Minibinder design against a Parcubacteria hydrogenase maturation protease

The target, a hydrogenase maturation protease from the Parcubacteria group, or possibly one domain of it: MKIFVFGNPDLDFDSLPLRILPELKKRLPKINFEIKDPNEEWDFFENELIIIDTVVGIDKPTVFDNLENFSAPPRVSAHDFDAYTNLKYLQKIGKIKKIKIIGIPPKIPEKEAIESAIKIISN

The starting binder, 77 residues long: STAERRERTREFLREAIEFAKNRDPSVAAYIKRSLDIVDALDDLDADQLREHVRLVYERMQRRLPRNEVERFAPYLN

Folding the sequences together gives this model.
Amino acid sequence: MKIFVFGNPDLDFDSLPLRILPELKKRLPKINFEIKDPNEEWDFFENELIIIDTVVGIDKPTVFDNLENFSAPPRVSAHDFDAYTNLKYLQKIGKIKKIKIIGIPPKIPEKEAIESAIKIISN
Amino acid sequence: STAERRERTREFLREAIEFAKNRDPSVAAYIKRSLDIVDALDDLDADQLREHVRLVYERMQRRLPRNEVERFAPYLN
Repeated sequence: MKIFVFGNPDLDFDSLPLRILPELKKRLPKINFEIKDPNEEWDFFENELIIIDTVVGIDKPTVFDNLENFSAPPRVSAHDFDAYTNLKYLQKIGKIKKIKIIGIPPKIPEKEAIESAIKIISN
Repeated sequence: STAERRERTREFLREAIEFAKNRDPSVAAYIKRSLDIVDALDDLDADQLREHVRLVYERMQRRLPRNEVERFAPYLN
């Protein structure tokens, strides 16, 4: 299983997915976590894409099973918009069949983000 | 209108590709992909298109000569 992780370590509100990543790798060693830039072209050959990203406007980690639910305003992170438009494009041209986004609020305790993400990924 | 915003966005992206391709080919490729996204997604509204321009402009500022990139600032409106 491969999971993309979006984030910017230089921005406090967008760093949490990257900060929890080492513990996620330790707890889920069979999962291939890859840090990706939403602005880059990706080679993708899997049927389902799973992404961990920062989402503003939620109070707890939340799963988005389709892009229409993910795109609801407001968006304050440039990376969130790039993730949305890139994924929508890839889906429209047929490169991705299923998308799941694990949205992480920008300001929750790391332990909460870790445990919630593991529960979502393992379920 | 959204149609006018879309055409202005395309104009920016086309000019930015020409500007970037002899300076930083990786930035030019990023901008070309951004143009492909705008062409493929016909339901982006004016605010989304404006945000897309802002993101590309910021990427250009980080990677290309800043004094030369400033000529594209009018597209941020």

The site combines a target loop, N39, E40 and E41, with helical residues from A78 to K92. These include aromatic F81, Y84 and Y89, polar T85 and N86, acidic D82 and basic K88 and K92. All structures and binding effects here are computed, and none is measured. Each step mutates the incumbent, the best design so far, and is compared with it. The starting binder has no reliable placement on the target, so its residues have no assignable contacts.

Step 1 is R33Y/L41F, in the binder's second helix and the loop after it. The pair is predicted to be damaging. Placement stays uncertain, and this step cannot separate the two aromatic substitutions.

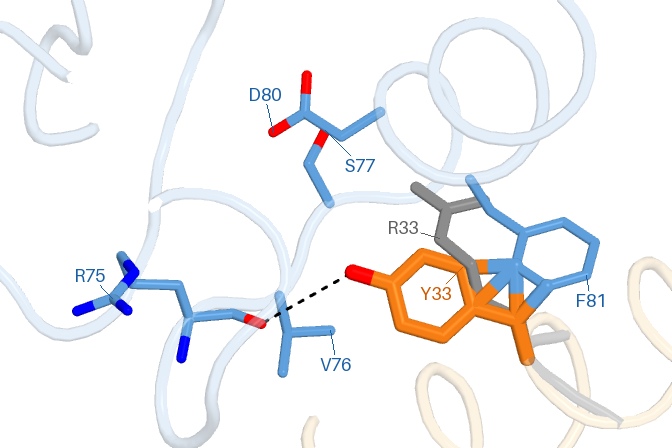
R33Y near target R75, V76 and F81, with the old binder laid onto the new pose, the old side chain gray, the new one orange and target residues blue. Throughout, dashed lines are the polar contacts of just the one model drawn; the text goes by what most predictions agree on, which may be fewer bonds.

Step 2, R33Q/E51N, puts neutral amides in place of charges in the second and third helices. Predicted affinity falls, with no dependable pose to explain why.

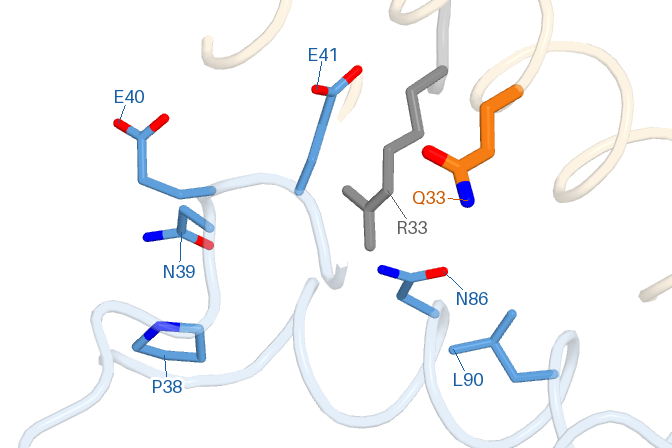
R33Q with target N39, E40, E41 and N86.

Step 3 combines R33N/A40W/L41Q, adding a bulky ring at the end of the second helix and making the next residue polar. The variant is inferior by the score, and its position remains unresolved.

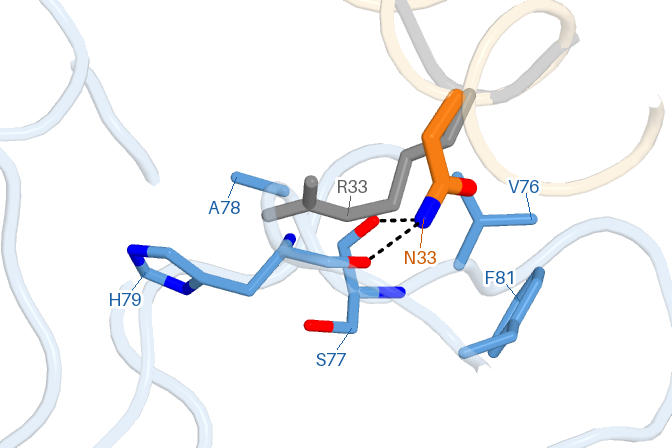
R33N near target V76, H79 and F81, with the old binder laid onto the new pose.

Step 4, R59V, swaps a long cation in the third helix for a short, branched hydrocarbon. This binder is predicted to bind more weakly and still has no settled placement.

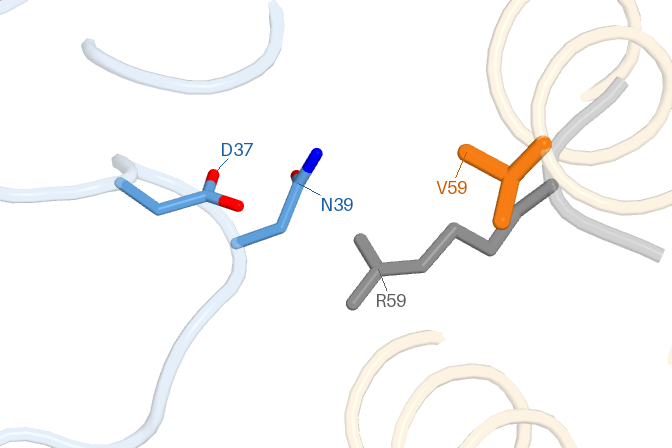
R59V with target D37 and N39.

Step 5 is R33A/H52M, which trims the arginine to a methyl group and puts a flexible nonpolar chain in the third helix. Predicted affinity drops, again without trustworthy contacts.

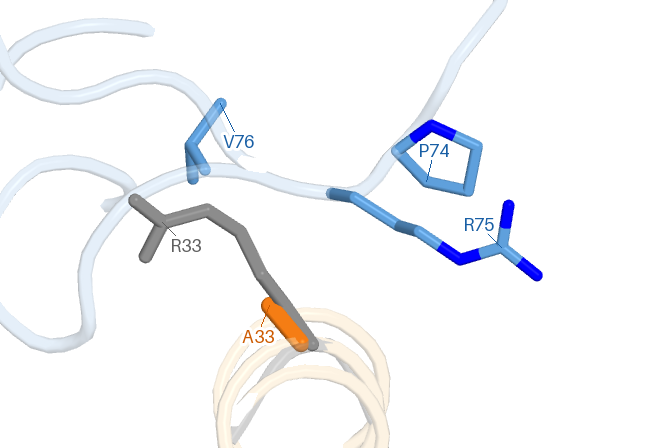
R33A near target P74, R75 and V76, with the old binder laid onto the new pose.

Step 6 makes R33V alone. It is predicted to be damaging and leaves the pose uncertain, so a small hydrophobic group here does not appear sufficient to anchor the binder.

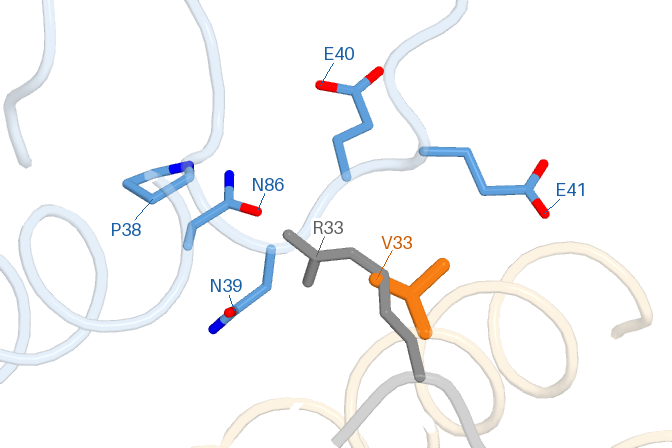
R33V with target N39, E40, E41 and N86.

Step 7, R33S/D43Q/L55Y, removes a charge from both the second helix and the loop and adds a phenol to the third helix. Weaker binding is predicted, and no reliable interface emerges to show which mutation is responsible.

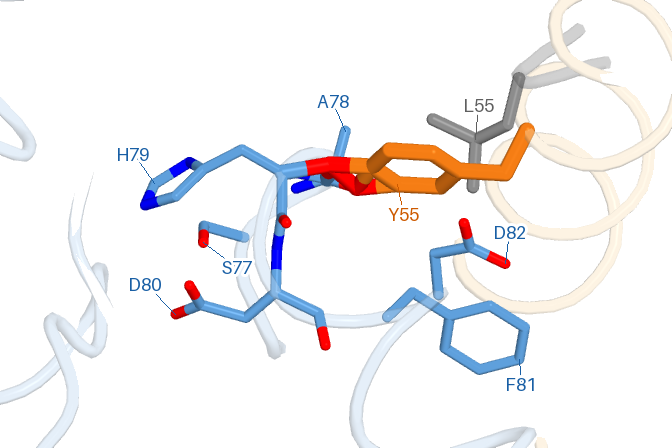
L55Y with target A78, F81 and D82.

Step 8, L55F, exchanges that third-helix leucine for an aromatic ring. The mutation is predicted to be tolerated, with little change and no firm pose, and is not kept.

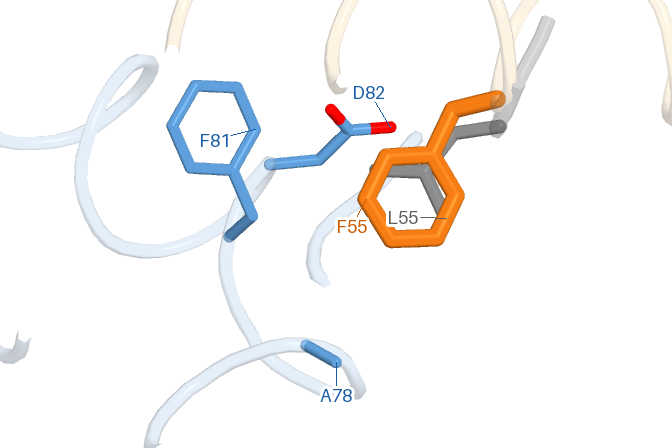
L55F with target A78, F81 and D82.

Step 9 shortens the same leucine with L55V. The score is about level and the incumbent stays. Neither a larger nor a smaller hydrophobic residue here settles the placement.

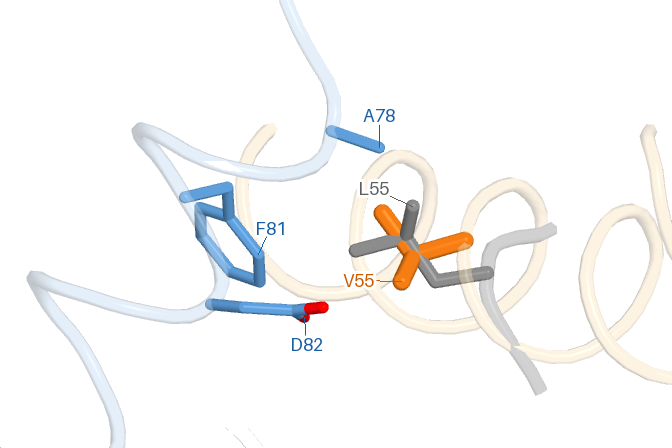
L55V with target A78, F81 and D82.

Step 10 makes the loop mutation L41F by itself. Predicted affinity falls, and the still uncertain pose offers no structural reason.

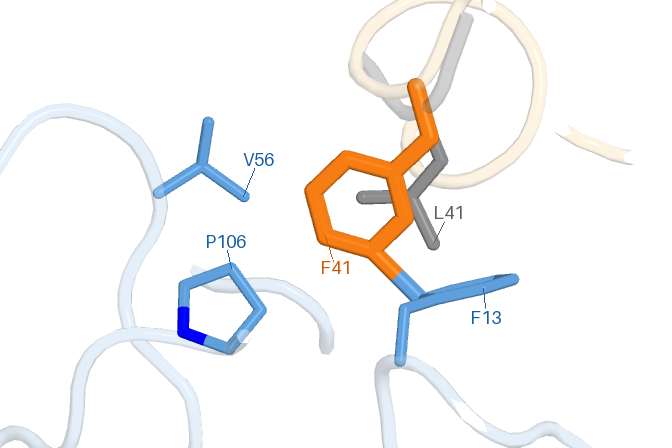
L41F near target F13, V56 and P106, with the old binder laid onto the new pose.

Step 11 makes R33Y by itself in the second helix. The variant is predicted to bind more tightly and becomes the incumbent. It has a credible pose, in which Y33 lies against target E40, E41, N86 and Y89 and forms a hydrogen bond with N86. Tyrosine probably suits this spot because it offers both a broad packing face and a polar tip. Since step 1 contains the same mutation, L41F evidently cancels its benefit there.

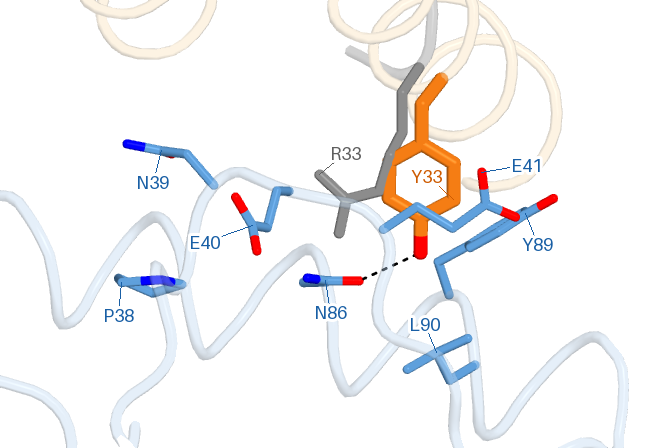
R33Y with target E40, E41, N86 and Y89.

Step 12 is I37M, one turn along the helix, where the isoleucine rests on target T85 and Y89. The change is predicted to be damaging. Methionine reaches the same residues, but binder Y33 loses its contact with target E40. The stiffer, branched isoleucine may hold this helix in a better position.

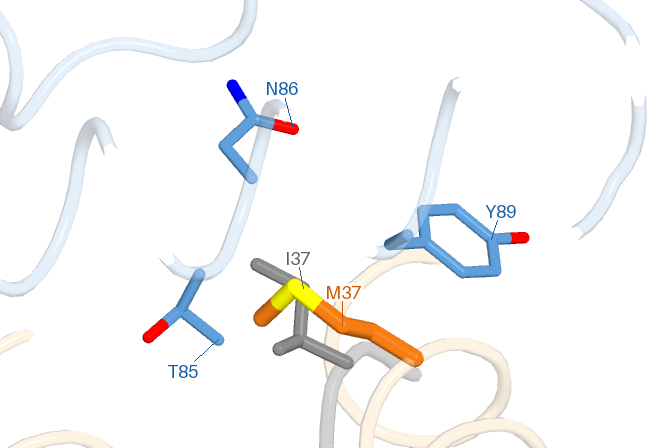
I37M with target T85, N86 and Y89.

Step 13 is Y33D/D43A/R59L. In the incumbent, Y33 sits between the target's loop and helix, D43 forms a salt bridge with target K88, and R59 forms one with target D37. Predicted affinity falls sharply, and the binder no longer has a reliable pose. Replacing the ring with a carboxylate beside target E40 and E41 is a plausible cause, but the lost salt bridges may also contribute.

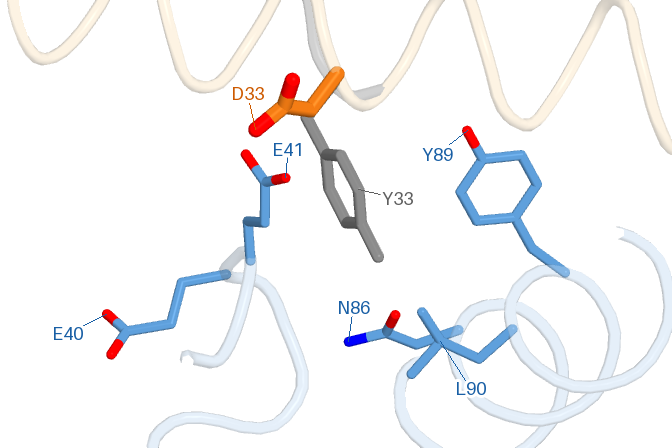
Y33D with target E40, E41, N86 and Y89, the variant laid onto the earlier design's pose.

Step 14, E51Q/H52N/L55N, places amides along the third helix. Binder E51 lies against target F81, H52 only grazes that ring, and L55 contacts F81 and D82. The set is predicted to be advantageous and is carried forward. Q51 and N52 keep much the same contacts, while N55 gives up the leucine's packing and makes a hydrogen bond to target D82. A donor may suit that carboxylate better than a hydrocarbon does, and neutralizing E51 may ease repulsion from an acidic surface. No mutation is isolated, so the credit belongs to the set.

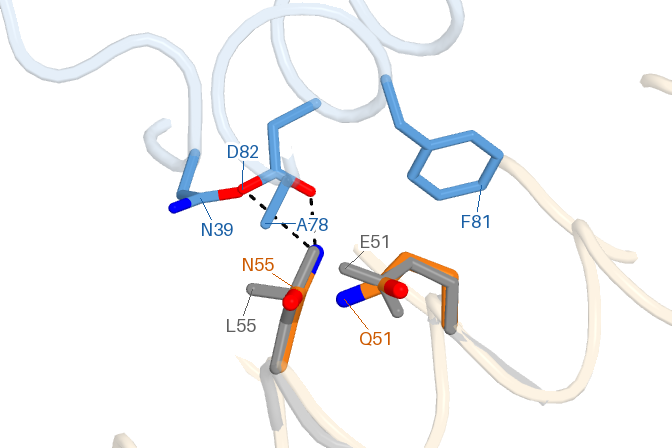
L55N and E51Q with target A78, F81 and D82.

Step 15, D36K, reverses a charge in the second helix, where the aspartate just brushes target Y89. Predicted affinity rises, and the lysine is retained. It forms a salt bridge with target E41, which suggests that a long cation complements the acidic loop where a short anion could not.

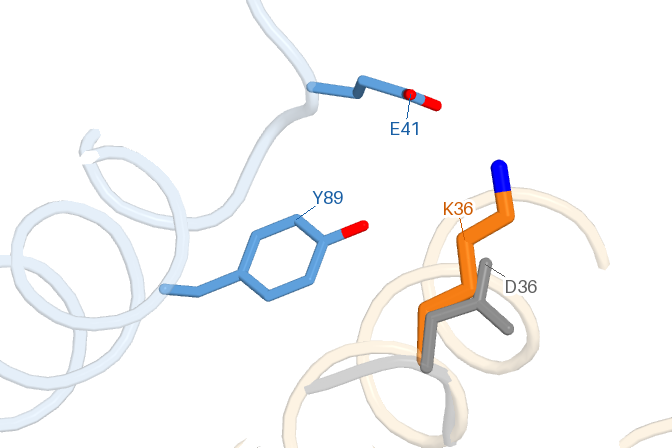
D36K with target E41 and Y89.

Step 16 is Y30L/R59N. Binder Y30, in the second helix, rests against target N39, and R59 pairs with target D37. The variant is far superior by the score and becomes the incumbent. L30 contacts both N39 and E40 of the target, whereas N59 loses the salt bridge and only skims N39. Smaller side chains may let the binder sit more snugly against the loop, though the contacts hardly explain so large a gain and neither mutation is tested alone. The bridge to D37 appears dispensable in this setting.

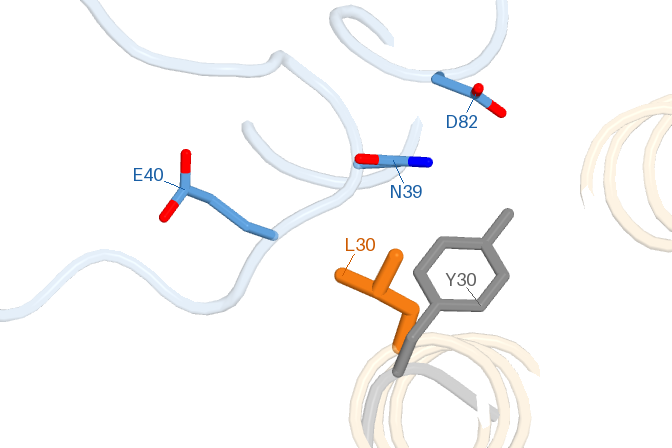
Y30L with target N39, E40 and D82.

Step 17 is Q48L in the third helix, where the glutamine lies on target F81. It is predicted to be severely damaging and is discarded. Leucine still touches F81 and also reaches target Y84, so the contacts do not account for the loss. A hydrophobic residue beside aromatic rings is not automatically an improvement.

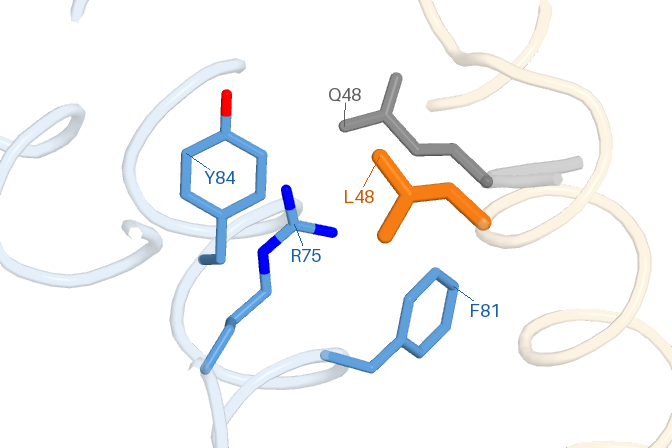
Q48L with target R75, F81 and Y84.

The best design is the one from step 16, carrying Y30L/R33Y/D36K/E51Q/H52N/L55N/R59N. It is predicted to bind much more tightly than the start, with a confidently modelled interface.

Its sequence: STAERRERTREFLREAIEFAKNRDPSVAALIKYSLKIVDALDDLDADQLRQNVRNVYENMQRRLPRNEVERFAPYLN

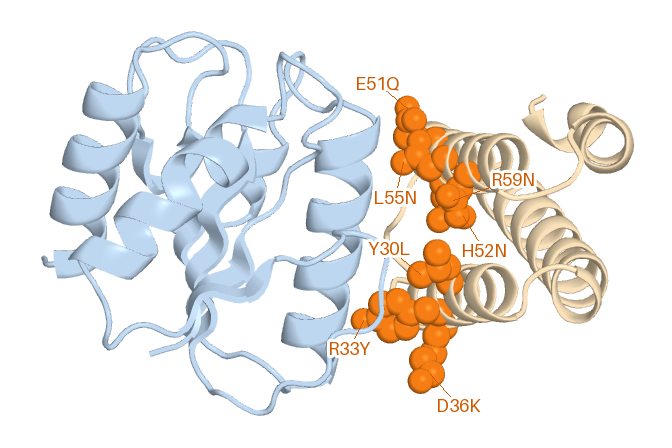
The final complex, with the target pale blue, the binder pale orange and side chains that differ from the start as orange spheres.

The predictions favor a binder whose second helix spans the target's acidic loop and the surface around Y89. They call for tyrosine at binder position 33, packing across both and hydrogen bonding to target N86, and lysine at 36, pairing with target E41. Isoleucine at 37 and leucine at 41 supply aliphatic packing on target T85 and Y89. Leucine at 30, against target N39 and E40, is favored together with asparagine at 59. In the final model, binder A40 also touches Y89 and makes a backbone hydrogen bond to target K92, while binder D42 and D43 pair with target K92 and K88, although none of these is varied alone.

On the third helix, the predictions favor amides. Binder Q48, Q51 and N52 lie against target F81, and N55 forms hydrogen bonds with target D82 and the backbone of A78. The clearest binder mutations to avoid are leucine at 48, methionine at 37 and phenylalanine at 41. Small or acidic residues at 33 are also poor prospects, since every variant carrying one lacks a reliable pose, though most have other mutations too.